Designing a minibinder against a Bosea acyl-CoA synthetase

The target is an acyl-CoA synthetase from Bosea, or possibly one domain of it: MVRPTADGVQIDLSAPPDLAYLAGHFPEAPIVPGVVQINWAIELAARHLQLVLEAGTQFQVKYRRVFLPGRPVTLTLTNKNGALRFDYADQGDVLSSGSIRLKHGESR

The starting binder has 68 residues: SLVEQVVIDLERGRLRLEFVVPADLPPEEREAARRRAAAVFLGEPPADVPFVRVSDNRYRLEVPFPLP

Backbone model:
Amino acid sequence: MVRPTADGVQIDLSAPPDLAYLAGHFPEAPIVPGVVQINWAIELAARHLQLVLEAGTQFQVKYRRVFLPGRPVTLTLTNKNGALRFDYADQGDVLSSGSIRLKHGESR
Amino acid sequence: SLVEQVVIDLERGRLRLEFVVPADLPPEEREAARRRAAAVFLGEPPADVPFVRVSDNRYRLEVPFPLP
């Protein structure tokens, strides 16, 4: 489910428990890797906000709590003040957040 | 909090992840922090972690991007 917001979108999602991206499938309690979280945020920002990041773009990310597969999670993407921000939250508990500086000085 | 902050450079075909451990940690605690960061980024405790140490307390790894 995708909900438009004033400065972006909110996206309800759940990571599949058999995520092939993880390479190793340990049976106890796999987590969604931080690199996958970044990859999804970038892809969904391109899809829903038409933001395509240029090479050399820097991210700052903070991982606070584990992102468990199979749980409903909300991704919030905001494009405001020259930055793309994302967070993943499980029922209001922020799991991870990131901030991406967009190209400065574009006047188009 | 599992990892406080990571600086990430997006390059063509690669995503570079760098993190810093506190410089005042004893060596064994720095190694434990490195392994936790690898688990957070890669999703499992790797037996052979492909980190490059870039300074006394800074580590880097690179992955393909976009992910396959």

The target site includes a largely nonpolar helical surface (G34, V35, V36, I38 and I42, with polar N39 among them), a strand running from G56 to Y63, and nearby loops that carry F26 and L53. The starting binder meets it mainly with its first strand (I8 and L10), its helix (V40 and F41) and its tail (F65, L67 and P68).

All structures and outcomes here are computed, and none has been checked by experiment. Each variant is made from, and compared with, the working design, meaning the best one so far. Target residues are identified as such, and all others belong to the binder.

1. What happens when L2W, F41Y and P68I are made together? The variant is predicted to be severely damaging and is dropped. In the starting design, F41 rests against target V35 and Y63 while its backbone hydrogen-bonds to target G34 and V35. P68 holds target Y21, and L2 grazes target Y63. The variant cannot be placed reliably on the target, so there are no new contacts to show which mutation is responsible.

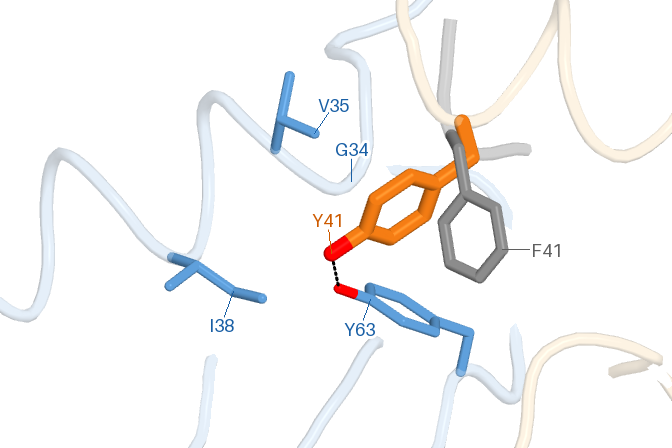
F41Y is shown with the old side chain in gray, the new one in orange, and target G34, V35, I38 and Y63 in blue. The close-ups each come from a single predicted structure, whose polar contacts are dashed; the text counts only contacts that most of the models share.

2. How do two smaller side chains, I8V and F41V, fare? They are predicted to be tolerated, with no real gain, so the working design stays. V8 gives up target I38 but stays against target F59 and forms a backbone hydrogen bond to it. V41 loses its packing against target V35 while keeping the backbone bonds to target G34 and V35. Those bonds need no aromatic ring, which may be why a smaller residue can serve.

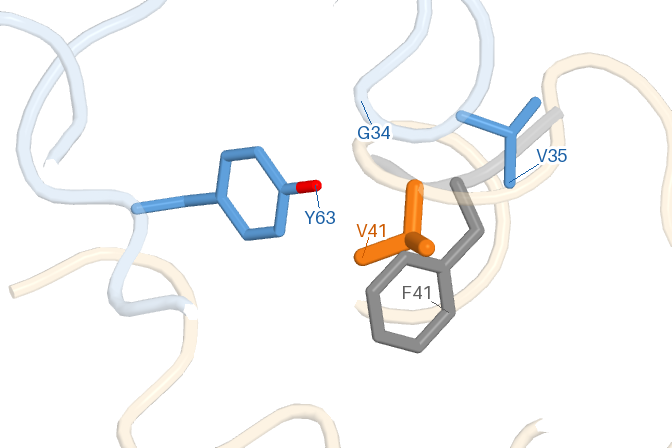
F41V is shown beside target G34, V35 and Y63.

3. What does L15Y do on the binder's second strand? It is predicted to be harmless but no improvement, and is not kept. Leucine only brushes target I38, whereas the larger tyrosine lies against both target V35 and I38. Meanwhile L17 loses target V35 and F65 loses target I42, suggesting that the ring trades one set of contacts for another.

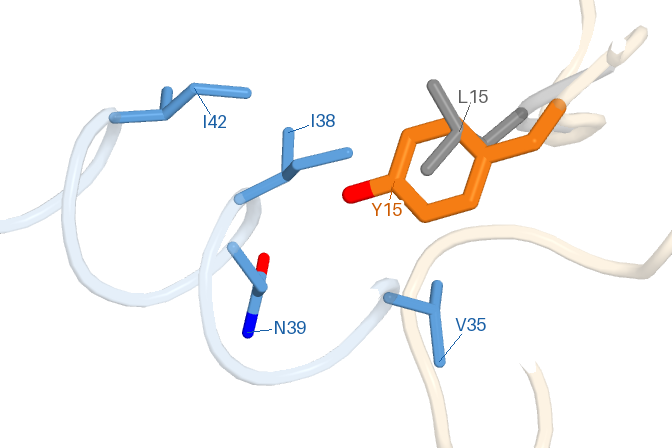
L15Y is shown with target V35, I38, N39 and I42.

4. What about the loop mutations S1A, L2Y and E44Q? This variant comes out behind in the prediction and is set aside. Positions 1 and 2 lose their faint contact around target Y63, and the now uncharged residue 44 moves from target F26 to H25. V40 also loses its backbone bond to target G34 and its contact with target Y63. A less well seated binder helix could explain the result, though no single mutation can be blamed.

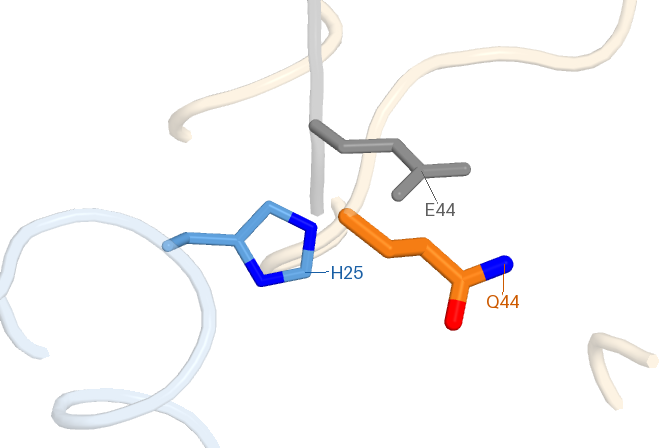
E44Q is shown near target H25, with the old binder laid onto the new pose.

5. How does the design respond to L10F with L15T? The pair is predicted to be harmful and is discarded. F10 extends leucine's contact with target L53 to E54 and A55, but the shorter, more polar T15 no longer reaches target I38. The tail also loses hydrogen bonds to target N39 and Y21. The extra surface covered by the ring apparently does not offset these losses.

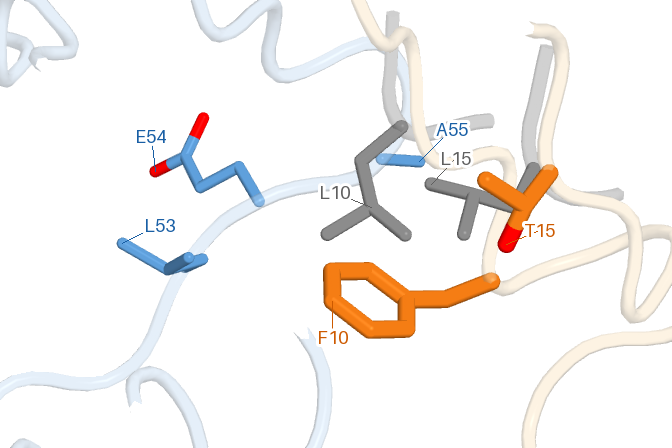
L10F and L15T are shown with target L53, E54 and A55, the old binder overlaid on the new pose.

6. What follows from combining A39I and L67P? The combination is predicted to be advantageous and becomes the working design. Residue 39 only skims target I31, before and after. P67 keeps target V36 and N39 but lacks leucine's backbone bond to the latter, and the tail lets go of target Y21. In exchange, F65 gains target V35, E44 gains target H25 and L2 gains target R64. Proline may stiffen the tail in a useful shape, although its effect cannot be separated from that of A39I.

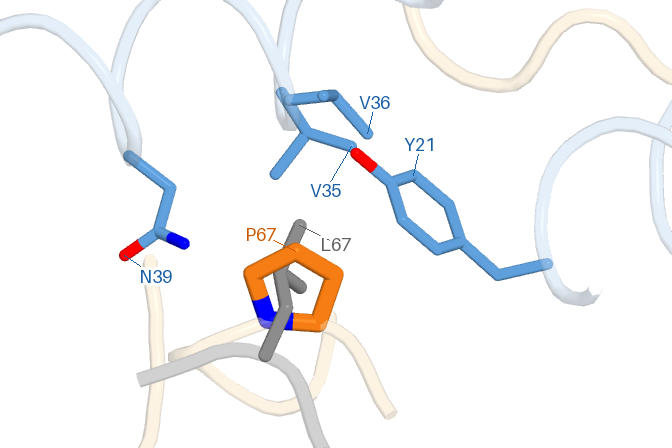
L67P is shown with target Y21, V35, V36 and N39.

7. Where do E4Q, I8V and F65R take the design? They come out behind in the prediction and are not kept. F65 lies across target V35, I38, N39 and I42. Arginine hydrogen-bonds to target N39 and forms a salt bridge with target E43, but abandons the nonpolar residues. Residue 4 stays peripheral, while the backbone bond of residue 8 moves from target F59 to T57, and that of V6 from target V61 to F59. Both the lost hydrophobic cover and the slipped strand pairing are plausible costs.

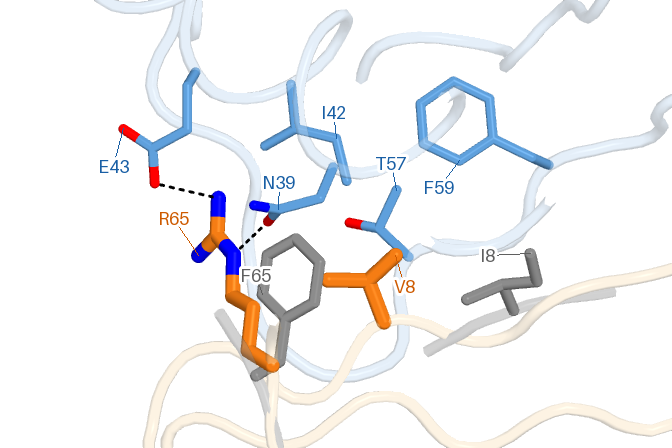
I8V and F65R are shown with target N39, I42, E43, T57 and F59, the old binder overlaid on the new pose.

8. What is the effect of P66H alone? It is predicted to be damaging, so proline stays. P66 makes only glancing contact with target N39, and histidine finds no lasting partner. Yet the whole binder shifts, its first strand makes different backbone bonds, and L2 loses target R64, R65 and V66. Proline restricts the backbone, so it probably matters here by shaping the tail.

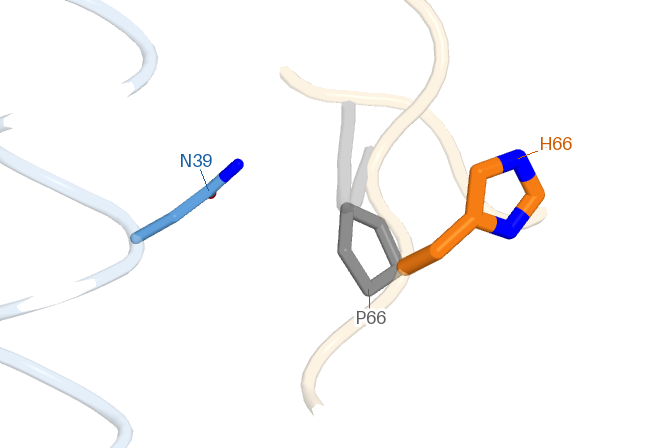
P66H is shown next to target N39.

9. What does reversing a charge with D9K bring? The mutation is predicted to be helpful and joins the working design. Aspartate's hydrogen bond to target Q58 gives way to lysine lying against target G56, and F41 settles onto target G34, V35 and I38. Because it is made alone, this mutation earns the credit. Better seating of the binder is a reasonable explanation, but the contacts do not reveal whether length or charge is behind it.

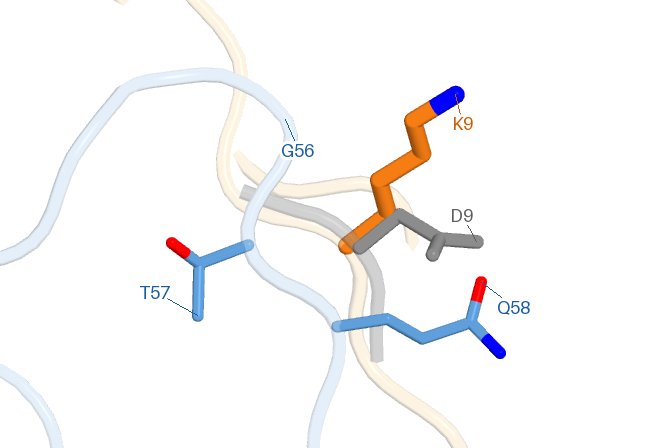
D9K is shown with target G56, T57 and Q58.

10. How do L10Q, V40Q and P67L work out together? They come out far behind in the prediction and are dropped. Both glutamines keep their predecessors' contacts, Q10 around target L53, G56 and T57, and Q40 at target G34 and Y63. L67 even regains its backbone bond to target N39. Elsewhere, L2, V3 and L15 lose target R64, Y63 and I38, respectively. Burying polar amides where nonpolar side chains sat may be costly, but the contacts alone do not explain so large a drop.

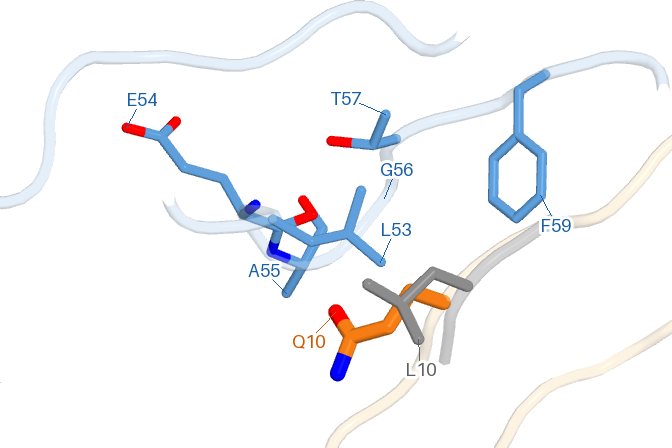
L10Q is shown with target L53, E54, A55, G56, T57 and F59.

11. What if nonpolar residues are exchanged for others, through L10V, F41L and L42F? The set is predicted to be harmful, and the working design is unchanged. V10 touches target F59 in place of L53. L41 keeps its backbone bonds and target Y63, but no longer presses against target G34, V35 and I38. F42 picks up target V35, while F65 loses that residue and L15 loses target I38. Shape seems to matter as well as hydrophobicity, though the three effects cannot be told apart.

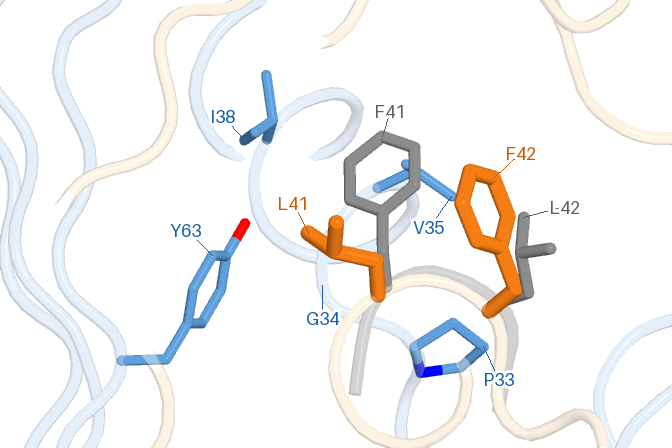
F41L and L42F are shown with target P33, G34, V35, I38 and Y63.

12. How does F41V fare when paired with V7K? This variant comes out ahead in the prediction, and both mutations are carried forward. K7 leaves target Q58 and only grazes target F59 and Q60, while V41 retains just the backbone bonds to target G34 and V35. The gains lie elsewhere: S1 hydrogen-bonds to the backbone of target Y63, Q5 bonds to target Q60, and V6 meets target Y63. The pair may let the binder's N-terminal segment lie closer along the target strand.

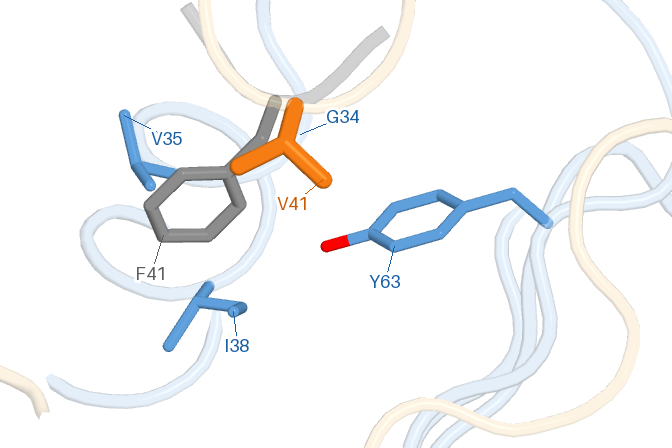
F41V is shown with target G34, V35, I38 and Y63.

13. What does L10Y do by itself? It is predicted to be tolerated without improving matters, so leucine remains. Tyrosine preserves the backbone bonds to target G56 and T57 and extends the contact from target L53 to E54 and A55. A ring evidently fits, which hints that L15T was the costlier mutation in variant 5, although tyrosine is an imperfect stand-in for phenylalanine.

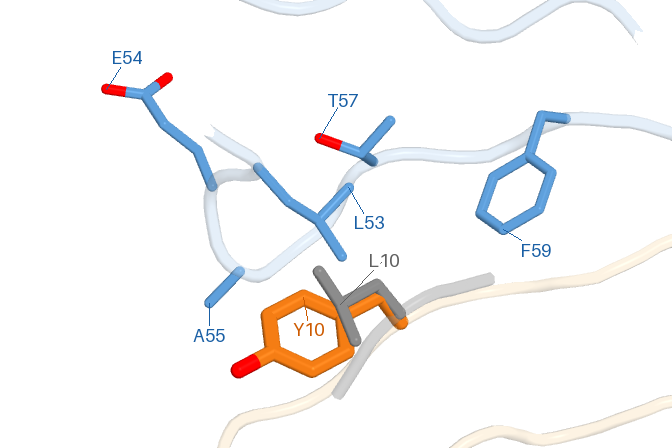
L10Y is shown with target L53, E54, A55, T57 and F59.

14. What comes of Q5S, I39M and P67Q? They are predicted to be damaging and are set aside. S5 still hydrogen-bonds to target Q60, and M39 is as marginal to target I31 as isoleucine is. The clear difference is at position 67, where proline sits against target V35, V36 and N39 but glutamine makes no stable contact. That makes the flexible, polar replacement the likeliest cause.

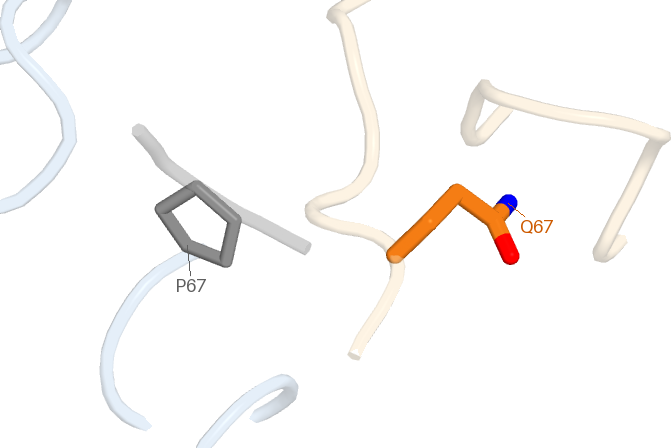
P67Q is shown with the old binder laid onto the new pose and no target residue close enough to draw.

15. How about Q5Y, K7E and E44M? The variant comes out about level in the prediction and is not adopted. Y5 loses the hydrogen bond to target Q60, M44 loses target H25, and residue 7 stays at the fringe with either charge. New contacts from L17 to target V35 and from P45 to target F26 may compensate.

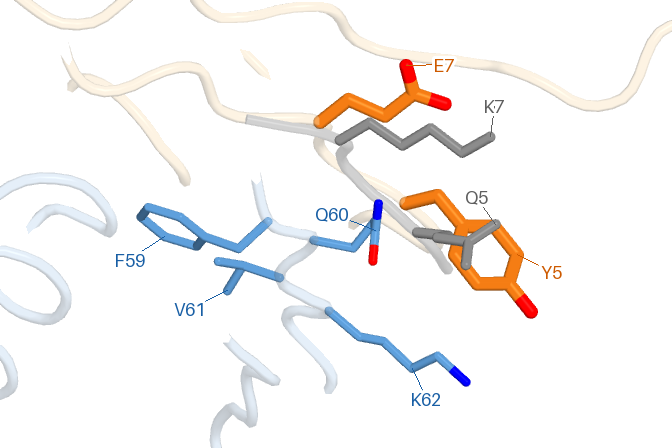
Q5Y and K7E are shown with target F59, Q60, V61 and K62.

16. What results from E4P, I8V and V40T? Together they are predicted to be advantageous and are kept. P4 gives up a salt bridge with target K62. V8 loses target V61 but holds target I38 and F59, and T40, similar to valine in shape, preserves the contacts with target G34 and Y63. Meanwhile L2 adds a backbone bond to target R64 and rests against target Y63, and Q5 lies against target Q60. Proline may help order this end of the binder, but no variant isolates it.

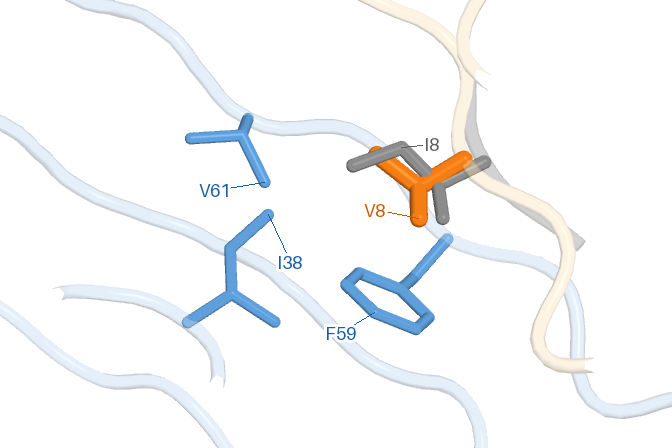
I8V is shown with target I38, F59 and V61.

The best design overall is variant 16, which carries E4P, V7K, I8V, D9K, A39I, V40T, F41V and L67P. It comes out far ahead of the start in the prediction, with a confidently modelled interface.

Its sequence is: SLVPQVKVKLERGRLRLEFVVPADLPPEEREAARRRAAITVLGEPPADVPFVRVSDNRYRLEVPFPPP

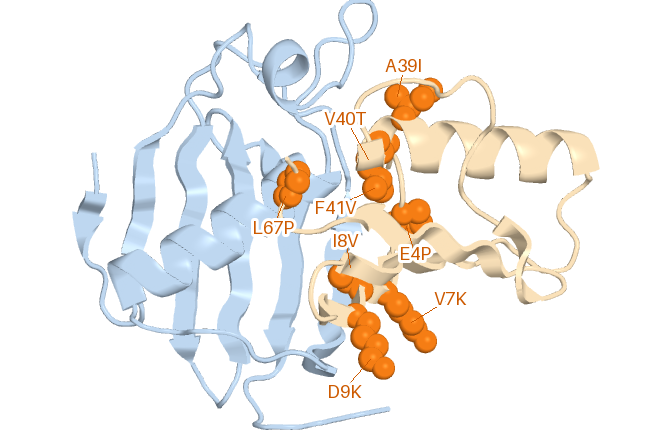
The final complex is shown with the target in pale blue, the binder in pale orange, and the side chains that differ from the start as orange spheres.

The predictions favor a binder that pairs its backbone with the target from G56 to R64, here through L2, V3, V6, V8 and L10. Along that stretch they favor a branched nonpolar residue at 8 against target I38 and F59, lysine over aspartate at 9, and leucine or tyrosine at 10 beside target L53. On the binder helix, positions 40 and 41 supply backbone bonds to target G34 and V35, for which compact threonine and valine suffice. The target helix is best covered by hydrophobic residues, here L15, L17, F65 and P67, with P66 probably shaping the tail.

The predictions disfavor histidine at 66 and, less certainly because these came with other mutations, glutamine at 10, 40 or 67, threonine at 15 and arginine at 65. They also weigh against the combinations of L2W, F41Y and P68I and of L10V, F41L and L42F. Overall, they favor preserving strand pairing and nonpolar cover over adding a larger ring or a salt bridge.